The target was an IclR family transcriptional regulator from Alphaproteobacteria.

Target sequence: MSLANAAAVLHWLKRDRRDVAVGELSTAMGWPKSSSSRLLKDMARLGLLERDEATRRYRAGLLMLELGRQYSAGEPLLEAADAELQEITRQTGYSTGISMLDGTDIVVLRSRPGTHPLRVVTPPGTRGPAAANSTGRVLLARLPDDEIRRRFTPFPAPPRPNAPGDVADLMARVQKARVLGFDESNDESLAGLCGISVAIGEQSHGLGYAPYIAFSAAQLEPGERRRLAAMLVDMAARLSERFGDVRPAPPLQRRAHG

Starting binder sequence: DRRRREERRLLRLLRRLLREFLENLEDGDADATVHFDPSDDGGAKLVFDFTLFDDSTVRFEFDLSDLAAPFRRNGDFKRKLRRRR

Backbone model:
Amino acid sequence: MSLANAAAVLHWLKRDRRDVAVGELSTAMGWPKSSSSRLLKDMARLGLLERDEATRRYRAGLLMLELGRQYSAGEPLLEAADAELQEITRQTGYSTGISMLDGTDIVVLRSRPGTHPLRVVTPPGTRGPAAANSTGRVLLARLPDDEIRRRFTPFPAPPRPNAPGDVADLMARVQKARVLGFDESNDESLAGLCGISVAIGEQSHGLGYAPYIAFSAAQLEPGERRRLAAMLVDMAARLSERFGDVRPAPPLQRRAHG
Amino acid sequence: DRRRREERRLLRLLRRLLREFLENLEDGDADATVHFDPSDDGGAKLVFDFTLFDDSTVRFEFDLSDLAAPFRRNGDFKRKLRRRR
């Protein structure tokens, strides 16, 4: 339908395109040129897209930028966490950020490049596989086991050998994260990409968020992982107390398995 | 001295990063590019962009300013490093 087609255009632009011409959209979607032209003009009239009058190409409209900035703006938990992470980056030089869980993916909401000469940069909106990232596993740890199993059936192929190879491996890592209060990922989605993550939340908000420290395997000195994990765990404990975070192992999970 | 030790450390980091870059190319799971960019401080940085899952990008940046001792000699050396791209 027309709304579904408009959403399809937005998803297409998100994937590979900064802009699109009518003919390109028509070919890519298999839609008549006249219908494609009307849809793009309507989306531009409504502010979803903007038309460049010189090139007659369409790109995401200013409304999309404004909505993106509003997505999590003014959330006290995120602002408090971001301020803590700013201080962690200042002290350590490592990149920090905050992600959320979306289905089987993580999505970066906040990102701060480190001050170290070698730094990892993950812009807001970056997605990654939740099973193969410490940010994903600390958030999955807040779900009942049966929900985790449901989301990961069938189990996706691991990006790299260090990533969980099946649902049983994933569940073991999630359980470890529950016990420790943090998780680490090393070389799971990309060679050399490492992270340490915790989960934070508040009583009235669903699954919460995963603050993280991201770095290259090349950067880390012995003993530093333990220090970084301790900093994040301490931060999560302070934020949990301040915002009334829910416990990560809900009673339904225990009841379902006995 | 201390400066020479730091330069050797940074070169080791760069070698490991290049190895990681090549490994990611060989795995075929990510498209990857490398290029030079100017840094805001007038130096140069080496940028590795990996396009992952659903066109998401992860970037590794390596700031070359501490390896480029033209800051002590003259600005001409800094310009040469920045203009290689």

All structures and outcomes described here were predicted, and none was measured.

The first trial put glutamate in place of Val58, in the binder's third strand, and computed binding went down. Valine had rested against the target's Thr122, Leu190 and Leu193. Glutamate kept these neighbours and hydrogen-bonded to Thr122, but that probably did not repay the cost of holding a charge beside leucines.

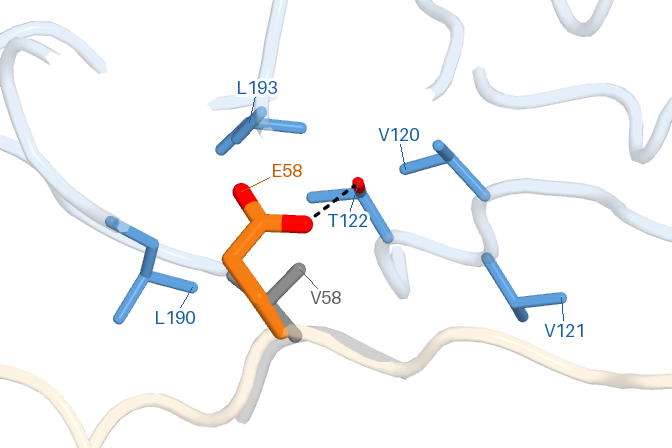
Glutamate (orange) in place of Val58 (gray), with target residues including Thr122, Leu190 and Leu193 in blue. Here and below, any dashes link polar atoms that lie close in one sampled model; the text follows the consensus of the predictions, so the two can differ.

Phenylalanine in place of Asp63, further along that strand, left the score about level. The backbone hydrogen bond to target Pro117 survived. The salt bridges from binder positions 61 and 63 to target Arg119 disappeared, but the new ring lay against that arginine, perhaps compensating.

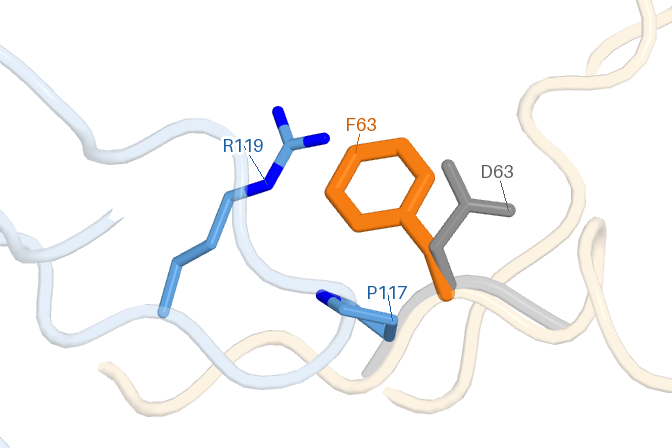
Phenylalanine in place of Asp63, with target Pro117 and Arg119.

With phenylalanine in place of Arg9, in the first helix, predicted binding hardly moved. The arginine had no lasting partner on the target, and the ring only grazed target His116.

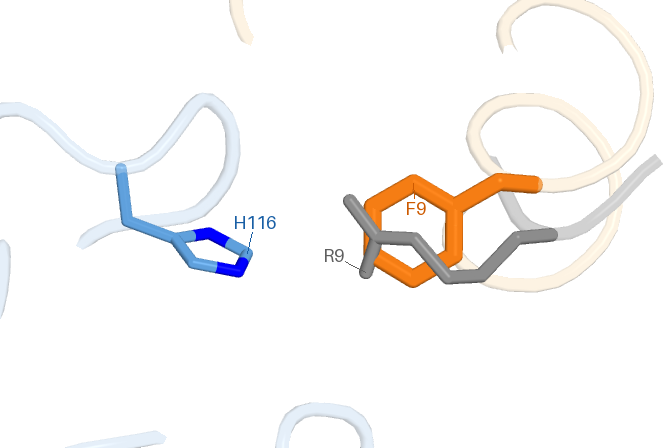
Phenylalanine in place of Arg9, with target His116.

Asparagine in place of both Thr57, in a loop, and Asp66, in the second helix, made no appreciable difference to the score. Both original residues had only skimmed the target. Asn57 gained hydrogen bonds to target Asp16 and Thr126, while binder Asp63 lost its salt bridge, possibly an even trade.

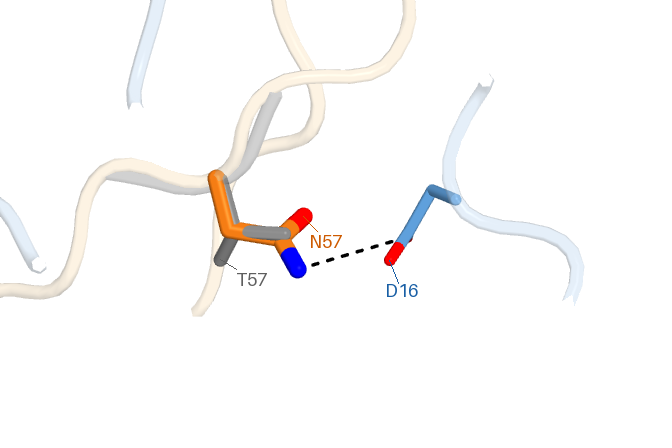
Asparagine in place of Thr57, with target Asp16.

Glutamate in place of Asp66 scored level with the starting design. A glancing contact with target Pro117 vanished, suggesting that this position contributed little.

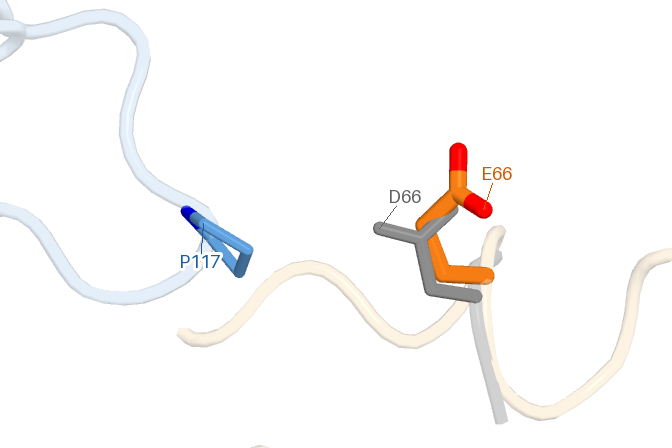
Glutamate in place of Asp66, with target Pro117.

The next trial combined lysine in place of Arg16, in the first helix, with glutamate in place of Asp55, in a loop, and computed binding held steady. Lysine still touched target Ala218 but lacked arginine's hydrogen bond to its backbone. Position 55 left target Arg15 and approached the like-charged Asp105, without an evident penalty.

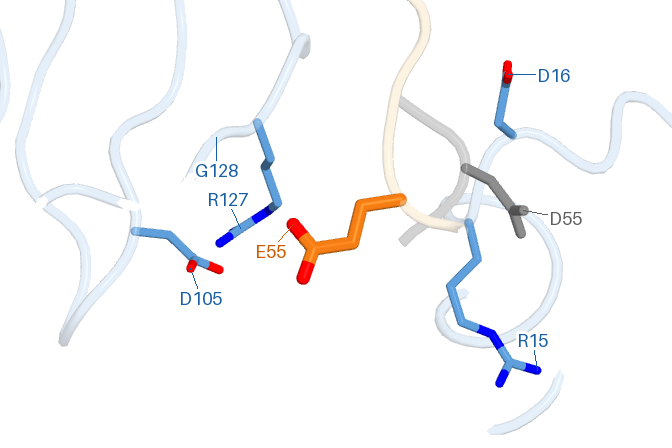
Glutamate in place of Asp55, with target Arg15, Asp105 and Arg127.

Methionine in place of Phe60, in the third strand, scored about the same. The ring had touched target Val120, Gly192, Leu193 and Ser216. Methionine retained only Val120 and Leu193, so covering these hydrophobic side chains may have been enough.

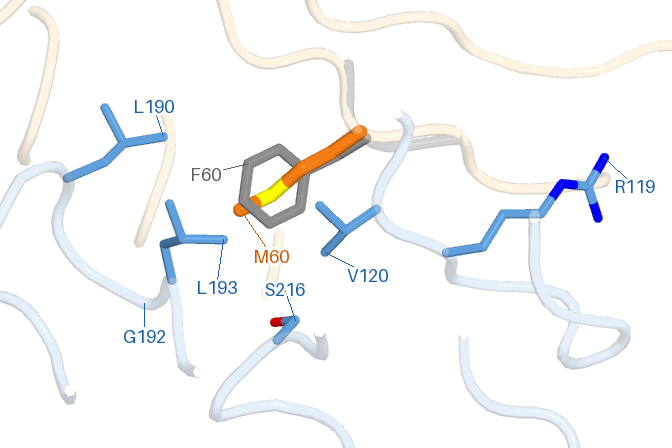
Methionine in place of Phe60, with target Val120, Gly192, Leu193 and Ser216.

Glutamine in place of Leu13, in the first helix, was superior by the score and gave the best design so far. Leucine had contacted target Ala218 and Gln219, whereas glutamine reached only Ala218. Binder Arg16 and Glu20 also lost hydrogen bonds, and Asp63 its salt bridge, so the contacts did not explain the gain. Gln13 was carried forward.

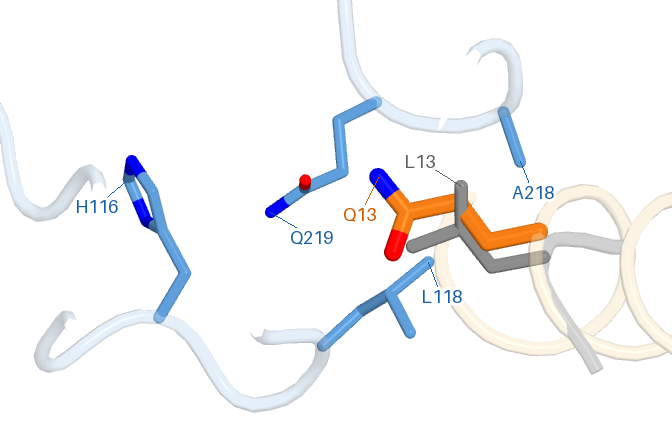
Glutamine in place of Leu13, with target Ala218 and Gln219.

With glutamine in place of Glu61, in the third strand, this design was predicted to bind more weakly. The amide preserved the backbone hydrogen bond to target Arg119 and the packing against Arg119 and Val121, but could not form the salt bridge. Since the two side chains are similar in shape, the missing charge was the likely cause.

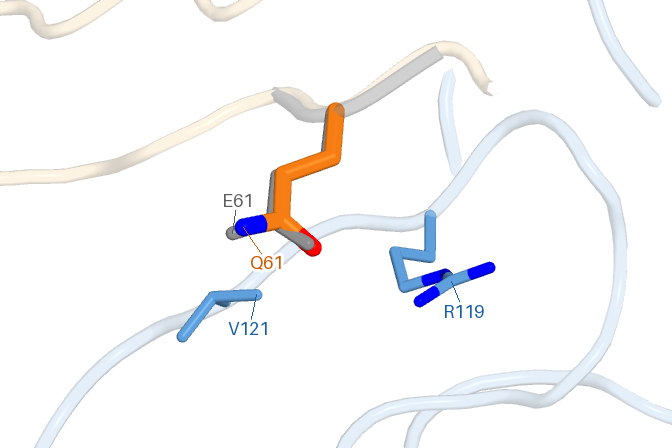
Glutamine in place of Glu61, with target Arg119 and Val121.

Lysine in place of Asp27, in the first helix, together with tryptophan in place of Arg59, in the third strand, scored far below the best design so far. A salt bridge to target Arg160 gave way to positive charges side by side. Tryptophan kept the backbone bond to target Val121 and added contact with Pro123, while binder Val58 parted from target Leu190. Repulsion was a plausible cause, but neither change was tested alone.

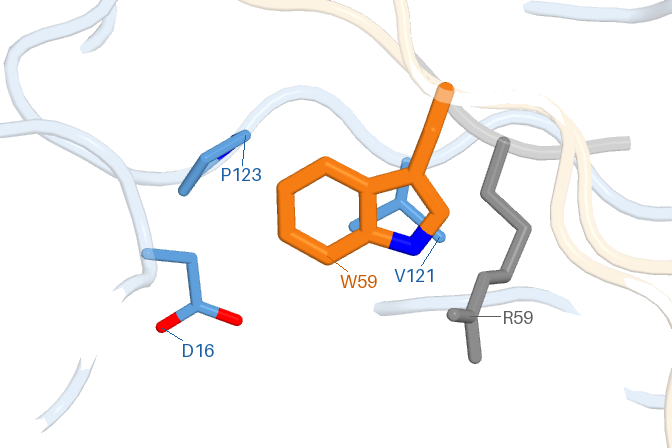
Tryptophan in place of Arg59, with target Val121 and Pro123.

Glutamine in place of Leu17, in the first helix, sent computed binding sharply down. Leucine had lain against target Leu118, whereas glutamine met Ala218 and Gln219. Binder Leu10, Gln13 and Arg16 lost contacts as Leu14 and Glu20 gained others, suggesting that a polar group here shifted the helix on the target.

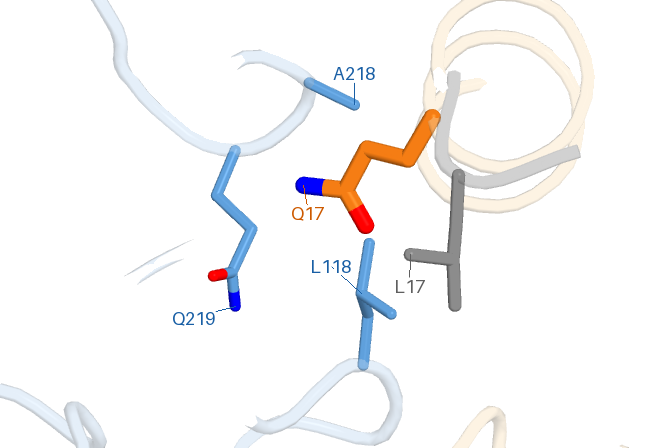
Glutamine in place of Leu17, with the earlier binder overlaid on the new model and target Leu118, Ala218 and Gln219 shown.

Tyrosine in place of Phe60 was inferior by the score. It kept target Val120, Leu193 and Ser216 and lost Gly192. Methionine had lost Gly192 without penalty, so the likelier difficulty was fitting a hydroxyl group into a largely hydrophobic site.

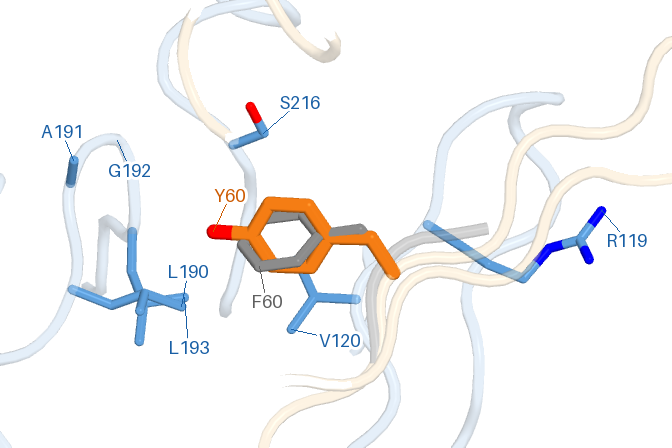
Tyrosine in place of Phe60, with target Val120, Gly192, Leu193 and Ser216.

A design with phenylalanine in place of Glu20, in the first helix, and proline in place of Asp54, in a loop, was predicted to bind more tightly. Glutamate had touched target Ala191 and Gly192 while lying near the like-charged Asp187. Phenylalanine removed that repulsion and extended the packing to Ala217 and Ala218. Proline settled against target Arg15, which aspartate had only brushed, and binder Leu52 gained target Pro129 and Pro159, although binder Ser56 lost contacts. Either change could have been responsible, and both joined Gln13 in the best design so far.

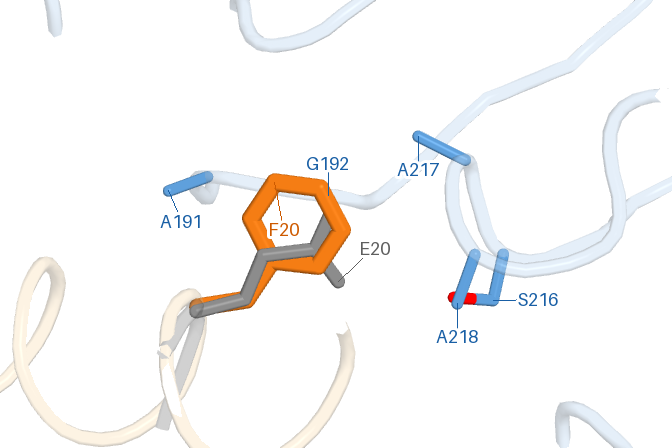
Phenylalanine in place of Glu20, with target Ala191, Gly192, Ala217 and Ala218.

Threonine in place of both Asn24, in the first helix, and Asp29, in the following loop, scored level with this new design. Position 24 gave up its packing against target Leu190 and its hydrogen bond to the Ala191 backbone, while position 29 stayed peripheral. Binder Leu17 also lost touch with target Leu118. A restored hydrogen bond from binder Ser56 to target Arg127 may have offset these losses.

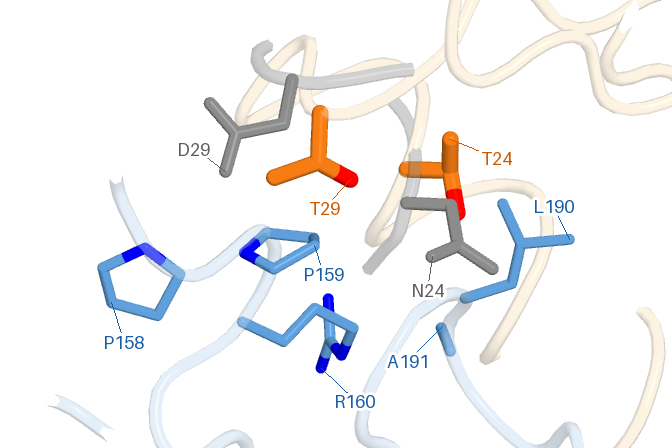
Threonine in place of Asn24 and Asp29, with target Pro159, Arg160, Leu190 and Ala191.

Glutamate in place of Arg16, paired with glycine in place of Asp55, left computed binding essentially unchanged. Position 16 still touched target Ala218 without the hydrogen bond. Glycine lost aspartate's salt bridge to target Lys14 but kept the backbone bond to Arg127, which needs no side chain.

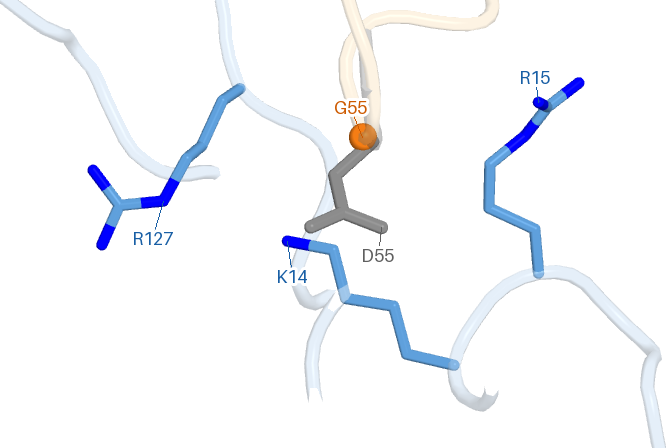
Glycine in place of Asp55, with target Lys14, Arg15 and Arg127.

When glutamate in place of Arg16 came with aspartate in place of the loop residue Ser56, the design scored below the best so far. Serine had only skimmed target Thr126 and Arg127. Aspartate lay against both, hydrogen-bonded to the Arg127 backbone and formed a salt bridge with Lys14, yet binder Leu52 lost target Pro129 and Pro159. The previous trial had tolerated Glu16, which cast suspicion on Asp56 without isolating it.

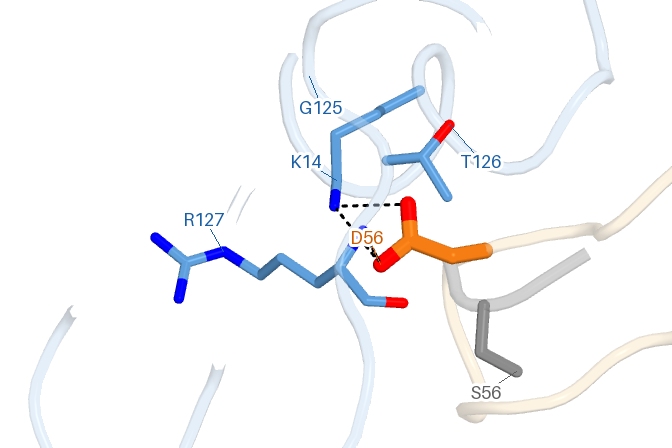
Aspartate in place of Ser56, with target Lys14, Thr126 and Arg127.

Threonine in place of Asp29 with isoleucine in place of Val58 produced no clear movement in the score. Thr29 remained at the margin, and isoleucine kept target Thr122 and Leu190 but not Leu193. Set beside the earlier glutamate, this suggested a preference for hydrophobic residues at position 58. Binder Leu52 again lost its proline contacts, so that loss alone seemed unlikely to explain the preceding decline.

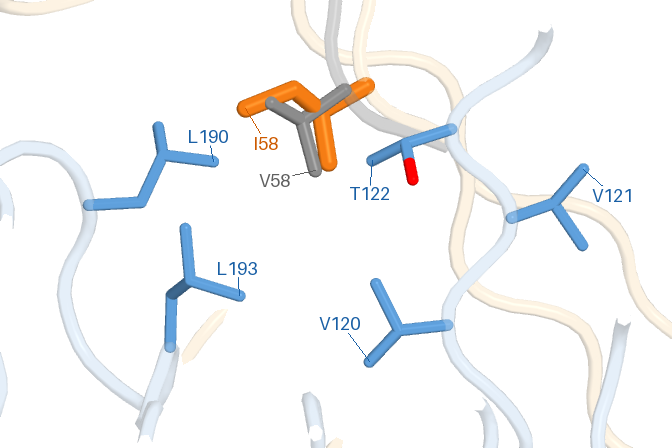
Isoleucine in place of Val58, with target Thr122, Leu190 and Leu193.

The best design overall carried glutamine in place of Leu13, phenylalanine in place of Glu20 and proline in place of Asp54. It scored far above the starting design, and its interface was predicted with confidence.

Final binder sequence: DRRRREERRLLRQLRRLLRFFLENLEDGDADATVHFDPSDDGGAKLVFDFTLFPDSTVRFEFDLSDLAAPFRRNGDFKRKLRRRR

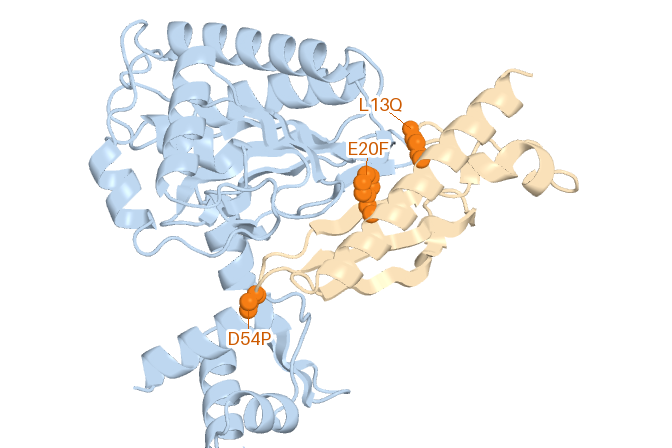
The final complex, with the target pale blue, the binder pale orange and the changed side chains as orange spheres.

The predictions favored a binder whose third strand paired, through the backbone of residues 59, 61 and 63, with target Val121, Arg119 and Pro117. On that strand they preferred valine or isoleucine at 58, phenylalanine or methionine at 60, and a negative charge at 61 facing target Arg119. In the first helix they favored leucine at 17 and, for unclear reasons, glutamine at 13. Paired changes gave less direct support to an aromatic ring at 20, proline at 54, and an acid at 27 opposite target Arg160. The changes to avoid were polar or charged groups at binder positions 17, 58 and 60, loss of the charge at 61, and the combinations of Lys27 with Trp59 and Glu16 with Asp56. Extra hydrogen bonds and salt bridges from binder loop positions 56 and 57 came with no predicted gain.